# Reshaping a nanobody against an osmoprotectant transporter activator

The target, an osmoprotectant transporter activator from Noviherbaspirillum sp. UKPF54: MTMPATASNAVDAARALLKQIQENFPVFRENKPLAIGIDKQLLAQMPDVNKKTLRIALGLHTGSSRYLKSMEKAVSRFNLDGTPAGDVDDTHRTHAAETLRARFKKAAEQKKAQQEALKAERQHAEKLRQLAEKFSPRH

The starting nanobody: QVQLVESGGGLVQAGGSLRLSCAASGITLGDASMAWYRQDPGKQRALVARIFTSGSTNYDDSVKGRFTISRDNAKNTVHLQMNSLKPEDTAVYYCNALDEVWYRDYWGQGTQVTVSS

Folding the sequences together gives this model.
Amino acid sequence: MTMPATASNAVDAARALLKQIQENFPVFRENKPLAIGIDKQLLAQMPDVNKKTLRIALGLHTGSSRYLKSMEKAVSRFNLDGTPAGDVDDTHRTHAAETLRARFKKAAEQKKAQQEALKAERQHAEKLRQLAEKFSPRH
Amino acid sequence: QVQLVESGGGLVQAGGSLRLSCAASGITLGDASMAWYRQDPGKQRALVARIFTSGSTNYDDSVKGRFTISRDNAKNTVHLQMNSLKPEDTAVYYCNALDEVWYRDYWGQGTQVTVSS
Repeated sequence: MTMPATASNAVDAARALLKQIQENFPVFRENKPLAIGIDKQLLAQMPDVNKKTLRIALGLHTGSSRYLKSMEKAVSRFNLDGTPAGDVDDTHRTHAAETLRARFKKAAEQKKAQQEALKAERQHAEKLRQLAEKFSPRH
Repeated sequence: QVQLVESGGGLVQAGGSLRLSCAASGITLGDASMAWYRQDPGKQRALVARIFTSGSTNYDDSVKGRFTISRDNAKNTVHLQMNSLKPEDTAVYYCNALDEVWYRDYWGQGTQVTVSS
């Protein structure tokens, strides 16, 4: 199975674009809840930006744990210029909380599995050591 | 122009099964979280089941082990398999799609599920 080169390049381009947006706009750096239609505001100021790349970049930002933590407790959304842009719906706050909980649960499960795998490796290595000692020559 | 079209509701006897379907159009499900909510008479909508873009699921405790949410990204559909139905499951069931990029969600019109004793 081969991965398309364009998919990898698209994510790299999106990360570069997101960094540029964060450098230029405090609402992004501060992880404030974003206005619906923030993409149109960005395109008005950055008209040469590829829309597909922008969609990916915004998804990386709004999917981040920092943004989700801000959304979980959010009351207002904000325009690109920092002015209020309406309210955050209760369902959106709840979704952010659910997403963070699921990530924490998954991370805890992965950490536990890693610790169990390391324990099993130590137990296996100790059994091999005991077998080697059992059959080693007297010295 | 996001549309969510629900189907599969109806009347069923207690202990029976129903399969709800929700066809989504105008949204790419790669970045969308899909959910089923239900609304009891005189109450607010309550989450029944969610399937995240990762494939992870979350269920209300009252339906765990009886209901299963699933998604077919190729067909832009989400399903709720409801087994061992109880009269308490009687409600209007709504499909919800949350666009995680904009934090804008969309709702179906709802489908009635009625479980008779």

The site was mostly helical. The nanobody's CDR3 loop reached from target Asp39, Arg55 and Leu58 across to Met71, His92 and His95, while CDR2 lay near target His95 and Glu98. Residues are numbered sequentially along each chain, without an antibody numbering scheme.

All the structures and binding effects we'll look at came from computation, not experiment. Each mutant was built on the best design so far and compared with it.

## Ser33 to Gly

We began in CDR1, where Ser33, which only grazed target His95, became Gly. The mutant ranked lower. It had no reliable pose, and so faint a contact hardly explained the loss.

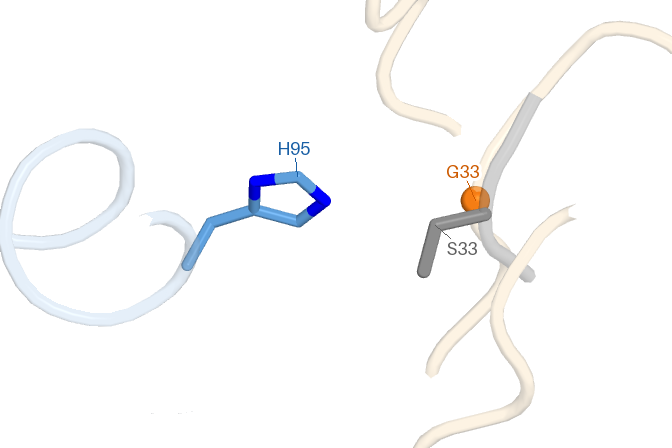
Ser33 to Gly near target His95, with the old side chain gray, the new one orange and target residues blue. Each close-up shows one of several predicted models, with close polar atoms joined by dashes; a bond that most other predictions lack is treated as absent in the text.

## Arg50 to Asn

In CDR2, Arg50 rested against target His95 and formed a salt bridge with Glu98. With Asn there, predicted affinity fell. No dependable pose emerged, but a short, neutral amide probably lacked arginine's reach and charge.

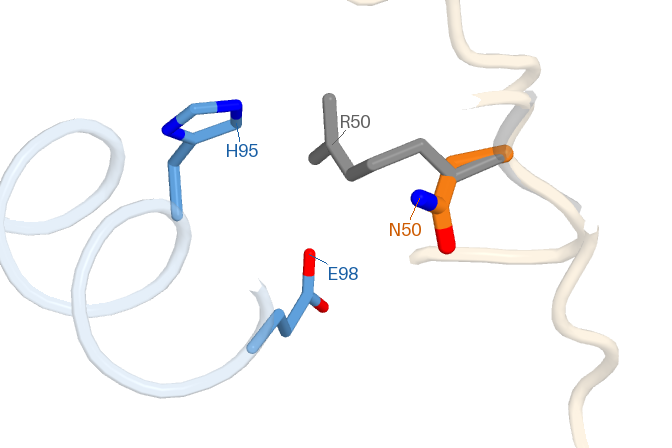
Arg50 to Asn near target His95 and Glu98, with the mutant laid onto the earlier pose.

## Glu100 to Tyr and Trp102 to Arg

Moving to CDR3, Glu100 became Tyr and Trp102 became Arg. The glutamate had hydrogen-bonded to target His95 and, through the backbone, Thr62; the tryptophan had lain against Asp39, Arg55 and Leu58.

The predicted loss was large, and the pose uncertain. Tyrosine may have been too bulky, or arginine unwelcome beside target Arg55.

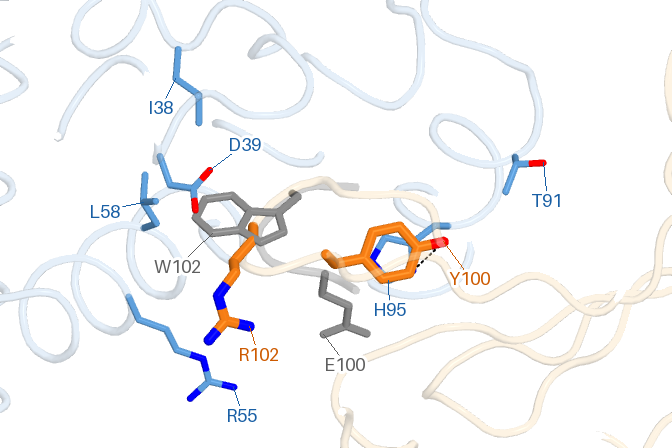
Glu100 to Tyr and Trp102 to Arg, with target Asp39, Arg55, Leu58 and His95.

## Asp99 to Thr

Asp99 in CDR3 formed a salt bridge with target Arg55, and here it became Thr. This mutant was expected to be a weaker binder. Its placement was unresolved, though losing the negative charge seemed the natural explanation.

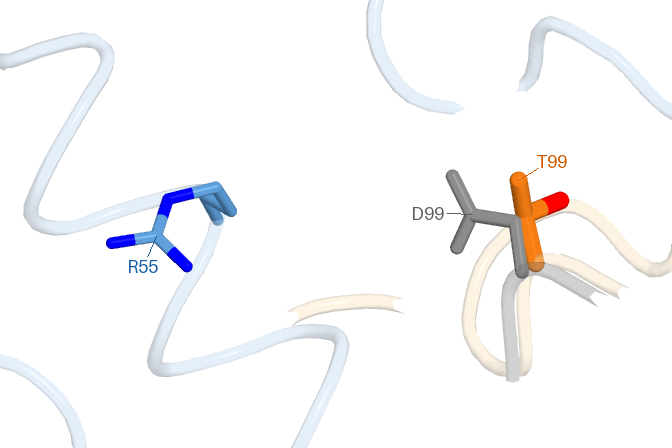
Asp99 to Thr beside target Arg55.

## Glu100 to Leu and Val101 to Leu

Next, Glu100, with its bonds to target Thr62 and His95, became Leu, as did Val101. The valine had nestled against target Arg55, Leu58 and Gly59, with a backbone hydrogen bond to Thr62.

Predicted affinity fell sharply, and no convincing pose remained. Perhaps position 100 disliked a greasy side chain, or position 101 had no room for a longer one.

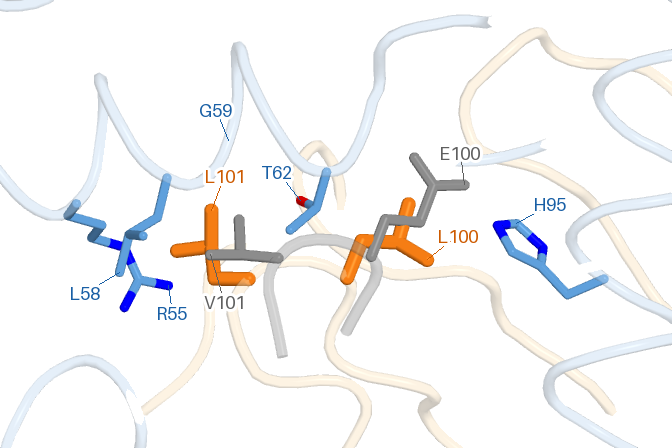
Glu100 to Leu and Val101 to Leu, with target Arg55, Leu58, Gly59, Thr62 and His95.

## Tyr103 to Asp

Tyr103 in CDR3 lay against target Met71, His92 and His95, and hydrogen-bonded to His95 and, through the backbone, Arg77 and His92. Replacing it with Asp left predicted affinity about the same.

The aspartate kept the backbone bond to His92 and formed a salt bridge with target Arg77, which plausibly made up for the missing ring. The starting design remained the best so far.

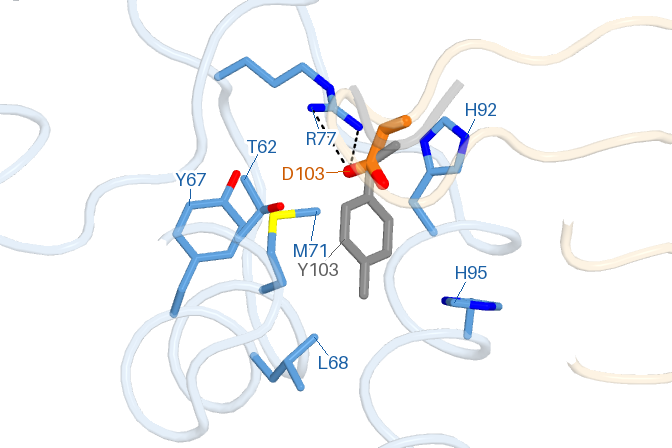
Tyr103 to Asp, with target Met71, Arg77, His92 and His95.

## Asn58 to Thr and Glu100 to Ser

Asn58 in CDR2, which just brushed target Glu98, became Thr, while Glu100, still bonded to target Thr62 and His95, became Ser. The mutant ranked higher, and both substitutions were carried forward.

Thr58 made no lasting contact, and Ser100 only skimmed Thr62 and His95. Elsewhere, binder Asp31 gained a salt bridge with target Arg55, binder Ser56 hydrogen-bonded to target Glu98, and binder Tyr103 lost its hydrogen bond to His95. The nanobody may have settled differently, though neither substitution could be credited alone.

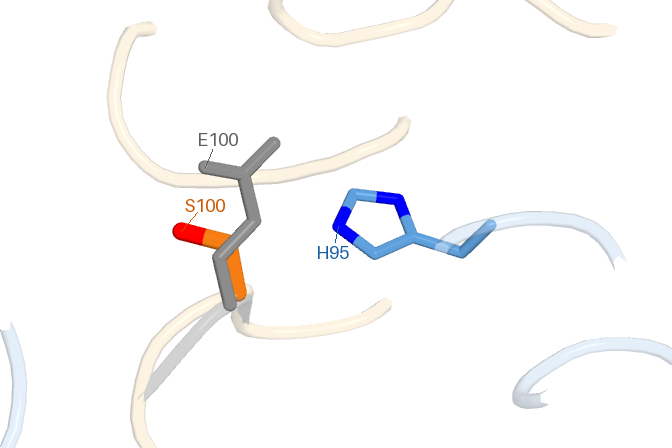
Glu100 to Ser beside target His95.

## Ser33 to Gly and Trp102 to Leu

Ser33, still at the edge of target His95, again became Gly. This time Trp102 also became Leu, removing the ring that covered target Asp39, Arg55 and Leu58. Predicted affinity rose greatly, making this the best design so far.

Gly33 stayed marginal, and Leu102 sat against Asp39 and Leu58. Binder Arg50 now leaned on target Thr91, binder Arg104 hydrogen-bonded to the backbone of target Ile36, and binder Asp31 lost its salt bridge. A compact hydrophobic residue may have let CDR3 sit better. Since Gly33 alone had ranked lower, leucine was the tempting explanation, but the background had changed and Leu102 was never tried alone.

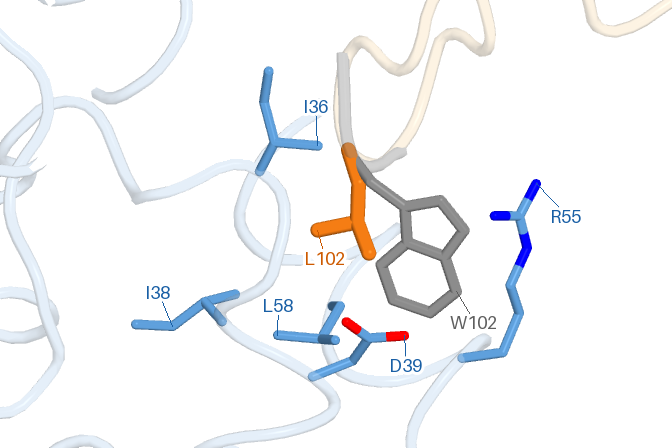
Trp102 to Leu, with target Ile36, Asp39, Arg55 and Leu58.

## Phe52 to Leu and Leu102 to Pro

Phe52 in CDR2, now lying across target Thr94, His95 and Glu98, became Leu. Leu102, against target Asp39 and Leu58, became Pro.

The result was a large predicted loss, without a trustworthy pose. Removing the flat ring could have cost packing, and proline could have bent CDR3.

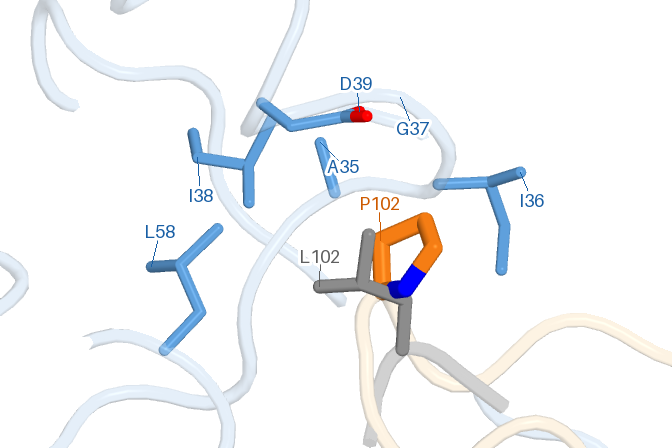
Leu102 to Pro, with target Ile36, Ile38, Asp39 and Leu58.

## Ser54 to Gln and Tyr103 to Phe

Ser54 in CDR2, hydrogen-bonded to target Glu98, became Gln. Tyr103, against target Met71, His92 and His95, became Phe. This mutant was expected to be a much weaker binder.

Phe103 kept those neighbors and added target Tyr67, but Gln54 found no stable partner, and binder Leu102 lost touch with target Leu58. Since position 103 had earlier tolerated Asp, I would suspect the lost serine bond, although the pair left that unproven.

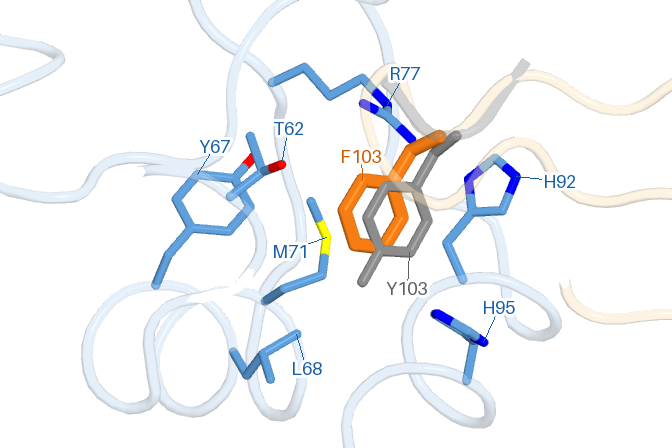
Tyr103 to Phe, with target Tyr67, Met71, His92 and His95.

## Arg104 to Gln

Arg104 in CDR3 lay against target Ile36, hydrogen-bonded to its backbone, and formed a salt bridge with Asp39. Changing it to Gln brought a predicted gain, and the substitution was kept.

Yet Gln104 made only glancing contact with Ile36. Attractive interactions had disappeared, so the contacts did not explain this result.

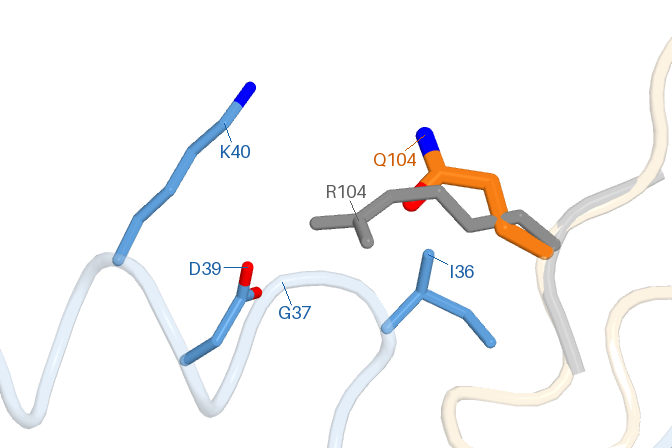
Arg104 to Gln, with target Ile36, Gly37, Asp39 and Lys40.

## Asp99 to Leu and Ser100 to Pro

Asp99, the partner of target Arg55, became Leu, and Ser100, by now resting on target His95, became Pro. The mutant ranked far lower and could not be placed reliably.

Like threonine earlier, leucine could not supply the salt bridge, and proline may have added strain to the loop.

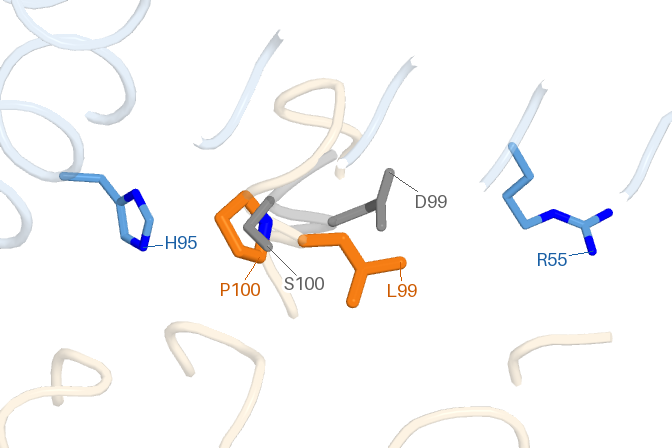
Asp99 to Leu and Ser100 to Pro, with target Arg55 and His95.

## Phe52 to Asn and Asp105 to Tyr

Phe52 became Asn, giving up its ring against target Thr94, His95 and Glu98. Asp105 in CDR3, which hydrogen-bonded to target His92 but sat near the like charge of Asp89, became Tyr.

Predicted affinity was much lower, with no settled pose. Any relief from repulsion was apparently outweighed, perhaps by losing the ring, the hydrogen bond, or both.

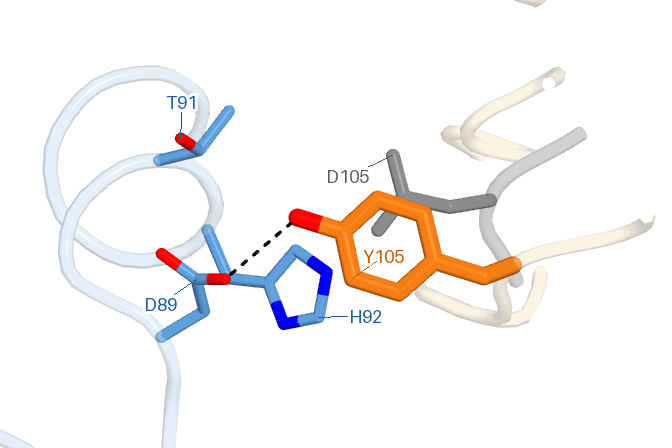
Asp105 to Tyr, with target Asp89, Thr91 and His92.

## Arg50 to Phe and Asp105 to Gly

Arg50 now lay along target Thr91 and Thr94, hydrogen-bonding to the Thr91 backbone. It became Phe, while Asp105, bonded to target His92, became Gly. Predicted affinity fell steeply.

Phe50 rested on target His95 instead, and Gly105 scarcely reached His92. Both hydrogen bonds were gone, and either could have mattered.

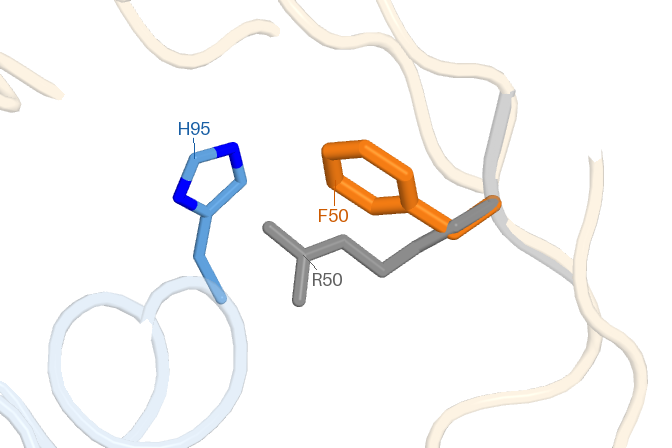
Arg50 to Phe near target His95, with the old binder laid onto the new pose.

## Arg50 to Tyr and Leu98 to Ile

Here Arg50, on target Thr91 and Thr94, became Tyr, and Leu98 in CDR3, against target His92 and His95, became Ile. The mutant ranked far lower.

Ile98 kept both histidine contacts, while Tyr50 packed against and hydrogen-bonded to His95 rather than Thr91. Every mutant lacking Arg50 had ranked lower, suggesting that its long, charged side chain mattered, though isoleucine's branching could also have contributed.

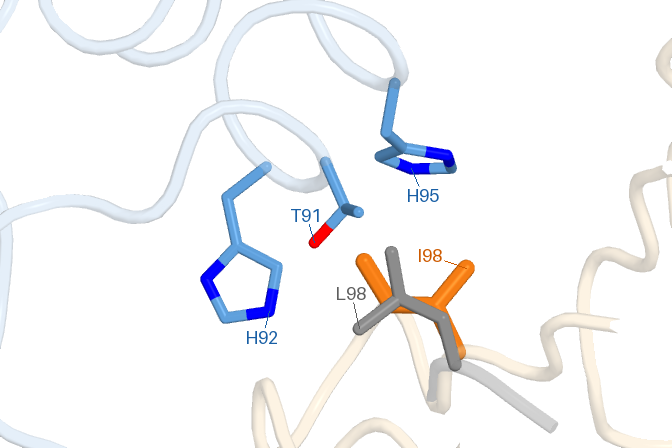
Leu98 to Ile, with target Thr91, His92 and His95.

## What this target wants

The best design overall came from the Arg104 to Gln step: QVQLVESGGGLVQAGGSLRLSCAASGITLGDAGMAWYRQDPGKQRALVARIFTSGSTTYDDSVKGRFTISRDNAKNTVHLQMNSLKPEDTAVYYCNALDSVLYQDYWGQGTQVTVSS

It also carried Ser33 to Gly, Asn58 to Thr, Glu100 to Ser and Trp102 to Leu. Its predicted affinity was far higher than at the start, and its modelled interface was confident.

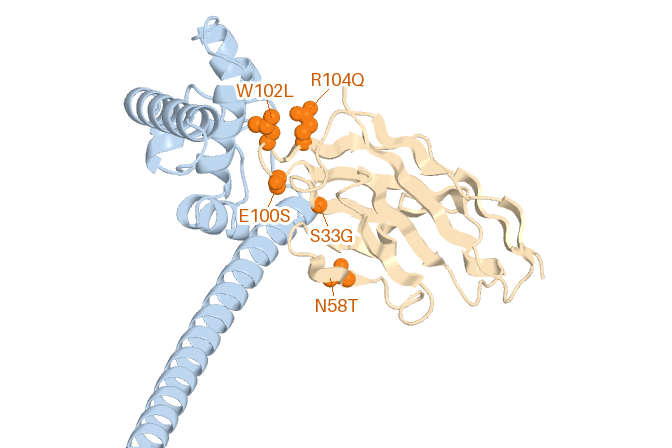
The final complex, with the target pale blue, the binder pale orange and side chains differing from the start as orange spheres.

In CDR2, the predictions favored Arg50 reaching target Thr91, an aromatic Phe52 across Thr94, His95 and Glu98, and small hydroxyl side chains at 54 and 56 bonding to Glu98.

In CDR3, they favored a negative Asp99 facing target Arg55, a small Ser100, and compact hydrophobic residues: Leu98 against target His92 and His95, and Val101 and Leu102 around target Leu58. Position 103 accepted tyrosine against target Met71 and the histidines or, in the starting design, aspartate paired with target Arg77. Neutral Gln was preferred to Arg at 104, and Asp105 kept its bond to target His92 despite nearby Asp89.

The predictions argued against replacing Arg50 or neutralizing Asp99. More tentatively, because these substitutions came in pairs, they discouraged removing Phe52, Ser54 or Asp105, putting large side chains at 100, and placing proline at 100 or 102.